Substitutions in a nanobody designed against a YncE family protein

The target, a YncE family protein from Pseudonocardiaceae: MVDVRKNSLTVYDVPRRQRLAEMPAGDGTTHVIAGSRGRLLVADTEGDAITIFGLDPEPRMLDRLSLPGSPYGISYDDARDRLWVTLTATNEVVAIDFSGAAPRVAIRLPTIRQPNTVAVNSATGRIFVASPNEGALQLIDP

The starting binder, a 112-residue nanobody: EVQLVESGGGLVQAGGSLRLSCVASGIDVSKALLAWYRQPPGNERDWVATINKELILYADSVKGRFTVSRDNAKNTLYLQMNSLEPEDTATYYCWDFGNKIWGQGTLVTVSS

Co-folded model of the target and the binder:
Amino acid sequence: MVDVRKNSLTVYDVPRRQRLAEMPAGDGTTHVIAGSRGRLLVADTEGDAITIFGLDPEPRMLDRLSLPGSPYGISYDDARDRLWVTLTATNEVVAIDFSGAAPRVAIRLPTIRQPNTVAVNSATGRIFVASPNEGALQLIDP
Amino acid sequence: EVQLVESGGGLVQAGGSLRLSCVASGIDVSKALLAWYRQPPGNERDWVATINKELILYADSVKGRFTVSRDNAKNTLYLQMNSLEPEDTATYYCWDFGNKIWGQGTLVTVSS
Repeated sequence: MVDVRKNSLTVYDVPRRQRLAEMPAGDGTTHVIAGSRGRLLVADTEGDAITIFGLDPEPRMLDRLSLPGSPYGISYDDARDRLWVTLTATNEVVAIDFSGAAPRVAIRLPTIRQPNTVAVNSATGRIFVASPNEGALQLIDP
Repeated sequence: EVQLVESGGGLVQAGGSLRLSCVASGIDVSKALLAWYRQPPGNERDWVATINKELILYADSVKGRFTVSRDNAKNTLYLQMNSLEPEDTATYYCWDFGNKIWGQGTLVTVSS
């Protein structure tokens, strides 16, 4: 089953193997990812936040961005200096812009139910959102 | 009380291998966000690697030579160091991001 909208394509009843094959490698349900400029980005699902750590020379918390909605899946777009985050409690996917002095939510989109996983193709900016419980895969050109 | 205890350091010749251990208590290694850091003599601490349940990241200087792993049954984090170079000489520390706790460190000396 396919649902086509202005900026997205949603496919239902997609087997797990096919969903994983369609998504860019190295992304998915990761709660921790490397950002730009030596930063470590952590989705705190229960704390409703993204925590940003500096790694060198010593570990320290650089910032903590409040992000209600149980942030879970994350993927980093190096080309746009942008973190994509799924919000499982609100069925949204957001982009946090890291190109400025402080991180900020730049994009907020409705997405499929129970969005556990997001991946981004840094070459095109296209994102892929997956829900194992729904067997759904959504492609979004943000 | 959260504690991290490193061990396994020692003297090794260049090109050799060594495995470090970080035994944790008061936290669950299988779920924690942990890191290895090192401090060369007379220098600042350097980040080596970070691990959690889903991801392992390495500093460029150790990529391909060092491997982080864990044994959940022993609540222990490991650092397998291969192809060691004199520049790897340092005191190695494990770090827990959640509780902001360092271990006491274990010294690795790589002779030429």

The site on the target comprises strand residues V32, I33, A34, L40, V42 and F53, the loop stretches T29 to H31 and L55 to P59, and helix residue E46. Numbering is sequential along each chain and follows no antibody scheme. All structures and outcomes here are computed predictions, plausible but untested by experiment.

At the start, the binder's framework residues Y37, W47 and W102, with W95 and F97 of CDR3, gather around the target's L55 to P59 loop. L33 of CDR1 rests on the strands, and CDR2 meets target H31, V32 and A34.

Trial 1 is F97→E in CDR3, and predicted binding suffers badly. The phenylalanine lies against target L40, F53, L55 and P59, whereas the glutamate variant cannot be placed reliably. A carboxylate probably pays heavily for leaving water to enter this nonpolar patch.

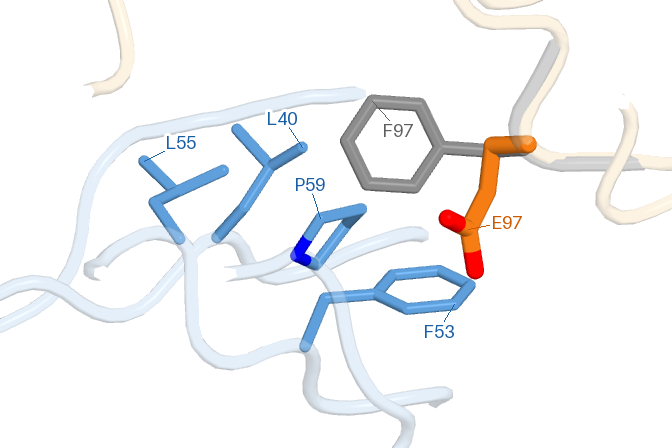
F97→E beside target L40, F53, L55 and P59, with the old side chain gray, the new one orange and target residues blue. Only one of the repeated predictions is pictured each time, with dashes for its possible hydrogen bonds; only those that persist from model to model count as bonds in the text.

Trial 2 combines L33→F in CDR1 with E54→L in CDR2, and the variant is expected to bind far worse. Binder L33 originally touches target V32 and L40, and E54 hydrogen-bonds to target H31. No dependable arrangement emerges afterward. Crowding by the ring or loss of the hydrogen bond could be responsible.

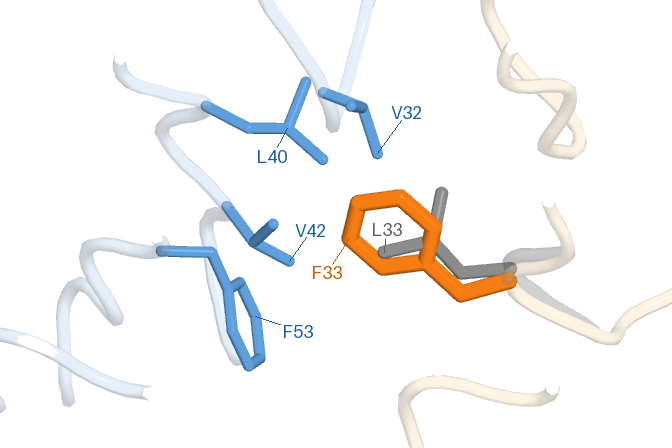
L33→F with target V32, L40, V42 and F53.

Trial 3 is F97→L, and my guess from the prediction is that it greatly weakens binding. Leucine is still hydrophobic, yet the binder loses its defined position. The patch formed by target L40, F53, L55 and P59 seems to need the size or flat face of the ring.

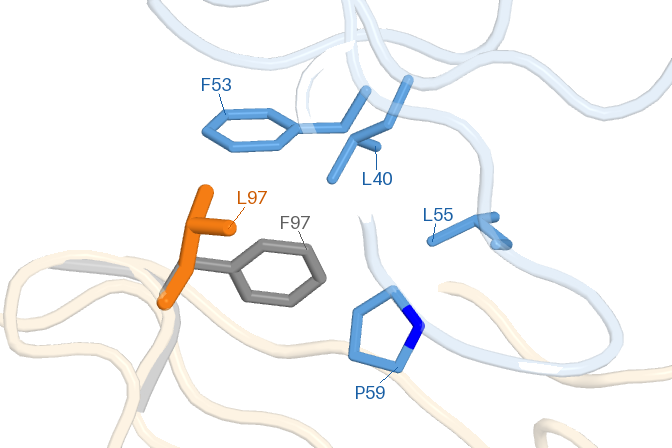
F97→L with target L40, F53, L55 and P59.

Trial 4 makes T50→L and L57→F in CDR2. From what the model says, the pair likely diminishes binding sharply. Binder T50 only grazes target L40 and L55, and L57 rests on target A34. With both enlarged, the complex is uncertain. There may be too little room at either position.

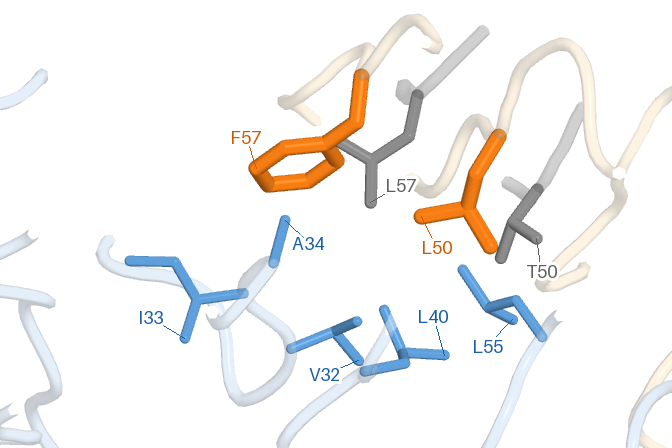
T50→L and L57→F with target V32, I33, A34, L40 and L55.

Trial 5 pairs N52→W in CDR2 with F97→I, and the modelled interaction suffers severely. Binder N52 had touched target V32, and F97 the nonpolar patch, but this variant finds no convincing placement. Given the earlier trials at 97, losing the ring could be enough, so the effect of the tryptophan is unknown.

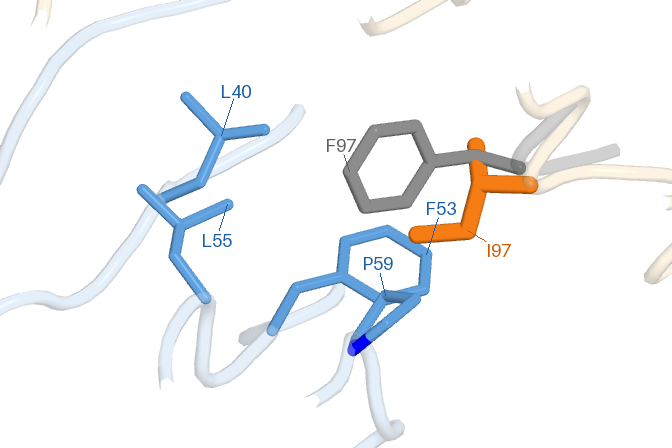
F97→I with target L40, F53, L55 and P59.

Following E54→L in CDR2 and W95→Y in CDR3, the trial 6 complex shows greatly impaired predicted binding. Leucine cannot make the glutamate's hydrogen bond to target H31, and tyrosine offers a smaller ring where W95 meets target P59. The new contacts are too uncertain to read. E54→L also appears in trial 2, but neither trial isolates it.

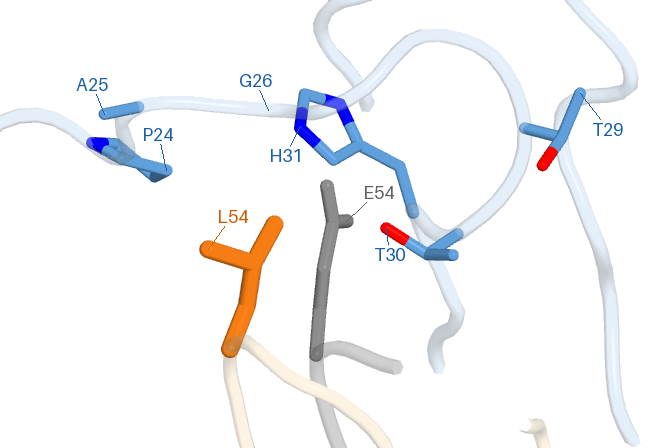
E54→L with target T29, T30, H31 and nearby residues.

Trial 7 is E54→D, and computed binding improves greatly. The glutamate's hydrogen bond to target H31 gives way to bonds from aspartate to the backbone of H31 and V32, plus contact with T30. Binder K53 also gains a hydrogen bond to the backbone of target T29, and binder L55 reaches target I33. The same charge on a shorter side chain probably lets CDR2 sit closer to the loop. This becomes the best design so far.

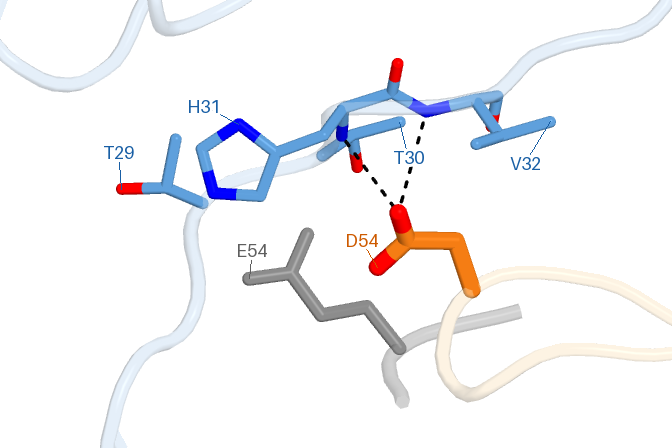
E54→D with target T29, T30, H31 and V32.

Trial 8 adds K53→L in CDR2, and this variant is predicted to bind much worse. The lysine had hydrogen-bonded to the backbone of target T29, and with leucine the binder has no well-defined position. This polar edge of the site probably suits a flexible hydrogen-bond donor better than a hydrocarbon.

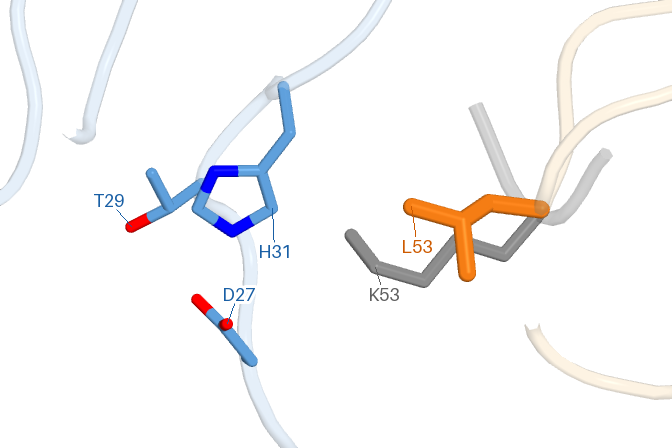
K53→L with target D27, T29 and H31.

Trial 9 is L57→V, and my reading of the model is that it weakens binding considerably. In the best design so far, L57 only brushes target A34, L40 and L55. Valine settles against target V32, I33 and A34 as the binder shifts. Binder E44, T50 and N52 gain contacts with target P57, L40 and T30, respectively, while binder L33, Y37 and W47 lose packing against target L40, E58 and D56. This exchange does not clearly explain the drop.

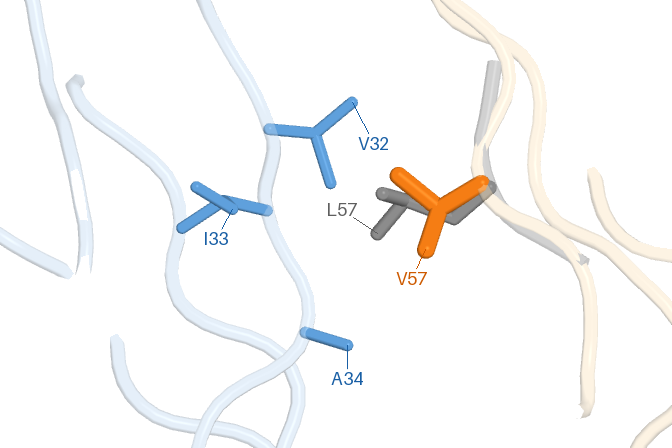
L57→V with target V32, I33 and A34.

Trial 10 is G98→K in CDR3, which according to the model likely diminishes binding. Neither residue keeps a steady contact with the target. Binder F97 gains packing against target L40, but D54 loses its hydrogen bond to the backbone of target H31, so the cost may be indirect.

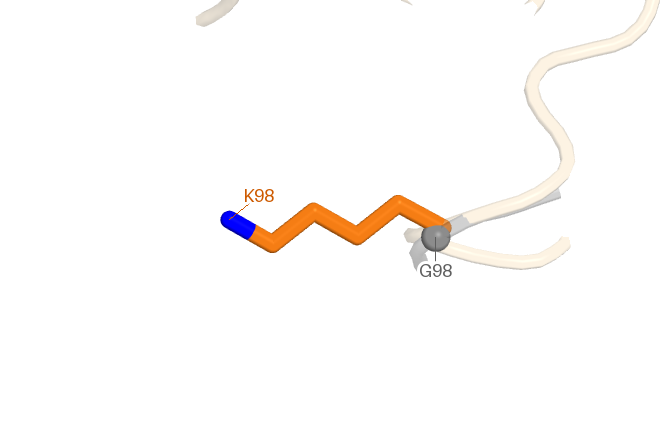
G98→K, with no target residue near enough to draw.

Trial 11 combines L33→I with D54→G, and the predicted interaction suffers greatly. Binder L33 had lain against target V32 and L40, and D54 had bonded to the backbone of target H31 and V32. The variant gives no trustworthy complex. Removing the carboxylate and loosening CDR2 is a plausible cause, though isoleucine's different branching may also matter.

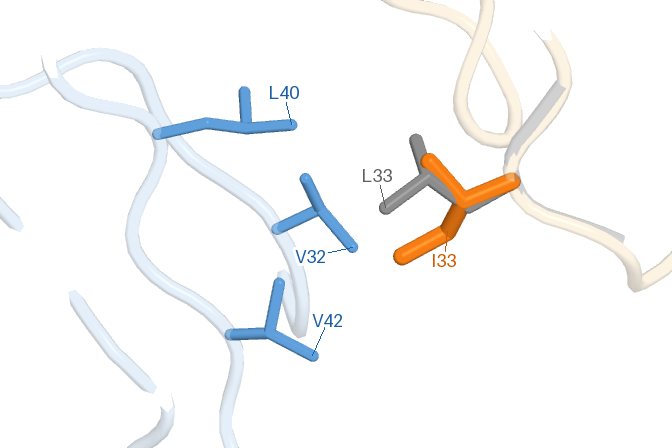
L33→I with target V32, L40 and V42.

Following T50→V and L55→S in the binder's CDR2, the trial 12 complex shows improved predicted binding. Valine packs against target L40 and L55, which threonine only grazed. Serine gives up the leucine's contacts with target V32, I33 and L40 for hydrogen bonds to T29 and the backbone of T30, suggesting that a small hydroxyl suits this loop.

Binder K53 now forms a salt bridge with target E46, while binder E44 and N52 meet target P57 and H31. Binder L33, Y37 and W47 lose the same packing as in trial 9, so those losses alone are unlikely to explain that earlier drop. Both substitutions join E54→D in the best design so far.

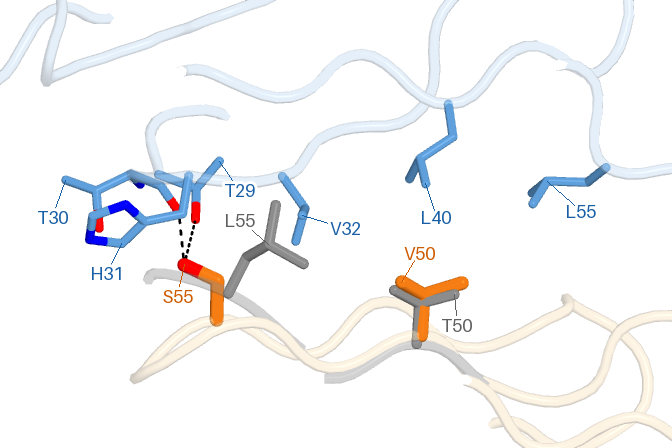
T50→V and L55→S with target T29, T30, H31, V32, L40 and L55.

Trial 13 is N52→L in CDR2, and modelled binding improves. Asparagine touched target H31 and V32, and leucine keeps only H31, while binder S55 gains a further hydrogen bond to target T30. A nonpolar side chain may lie more comfortably against the histidine ring and help position the serine. The substitution is carried forward.

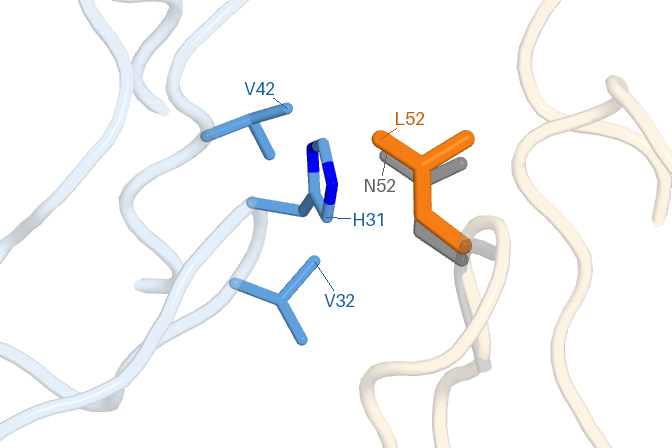
N52→L with target H31, V32 and V42.

Trial 14 is L57→I, and the variant is expected to bind about as well as the best design so far. Leucine touches target A34, while isoleucine also reaches V32, I33 and L40, and binder L33 regains target L40. The broader contact brings no evident advantage, and L57 stays.

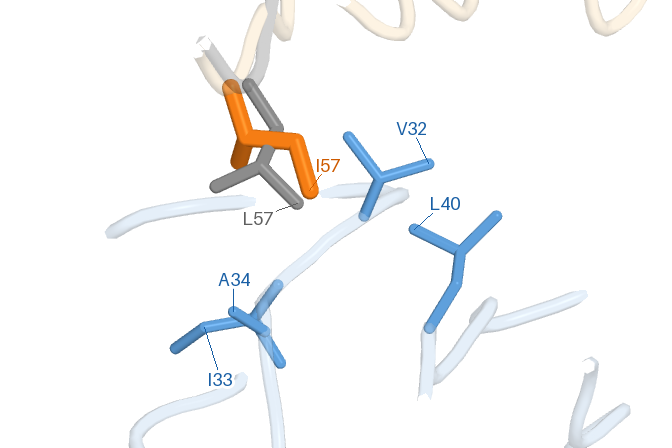
L57→I with target V32, I33, A34 and L40.

Trial 15 tries G98→K on the present background, and my guess from the prediction is that it leaves binding about unchanged. Again neither residue holds a contact with the target. The cost seen in trial 10 apparently depends on the rest of the design. G98 is retained.

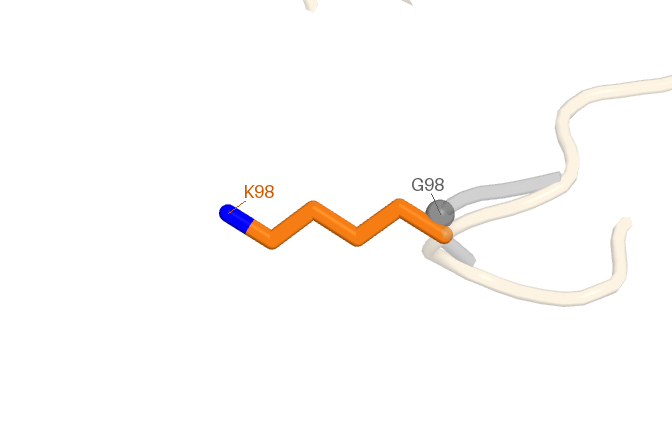
G98→K, with no target residue within drawing distance.

Trial 16 is the reversion V50→T, which by the model's account likely has little effect on binding. The two similarly shaped side chains both rest against target L40. This points to L55→S as the main source of the gain in trial 12, although N52→L has since changed the background. V50 stays.

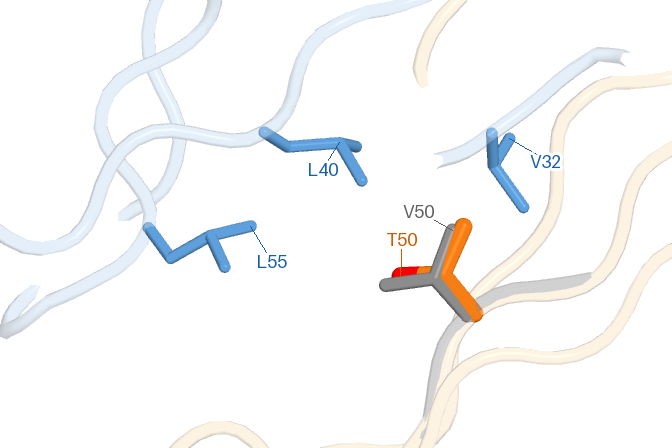
V50→T with target V32, L40 and L55.

The best design overall carries T50→V, N52→L, E54→D and L55→S, all in CDR2. It is predicted to bind far better than the starting design, and its interface is modelled with confidence.

Its sequence: EVQLVESGGGLVQAGGSLRLSCVASGIDVSKALLAWYRQPPGNERDWVAVILKDSILYADSVKGRFTVSRDNAKNTLYLQMNSLEPEDTATYYCWDFGNKIWGQGTLVTVSS

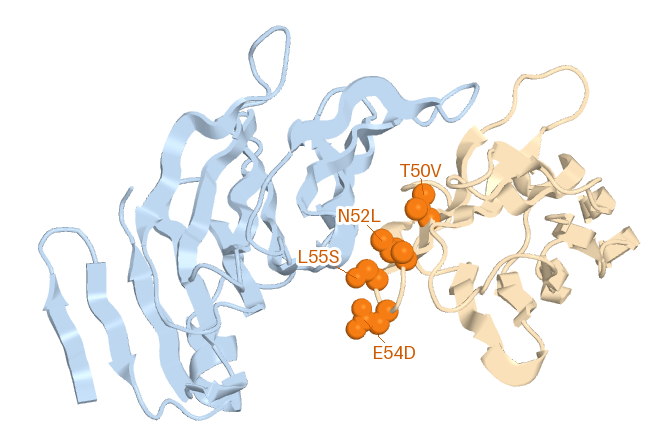
The final complex, with the target pale blue, the binder pale orange and side chains that differ from the start as orange spheres.

The predictions favor a binder that covers this target's nonpolar patch with aromatic rings. Binder F97 lies against target L40, F53, L55 and P59, and neither glutamate nor leucine can stand in for it. Binder W95 and W102 flank target P59, while Y37 and W47 pack against target L55 and hydrogen-bond to the backbone of that loop.

Toward the target's T29 to H31 loop, they favor short polar side chains, aspartate at binder position 54 and serine at 55, along with leucine at 52 against target H31 and lysine at 53 paired with target E46. Aspartate gives the largest predicted gain, although its backbone hydrogen bonds are not evident in the final interface. Position 50 accepts valine or threonine against target L40, and position 57 accepts leucine or isoleucine against target A34.

The predictions disfavor removing the ring at binder position 97, leucine at 53 and, in the background tested, valine at 57. Lysine at 98 offers no gain. Replacing L33 or W95, adding bulk at 50 or 57, placing tryptophan at 52 and removing the acid at 54 all call for caution, though each is tested only alongside another substitution.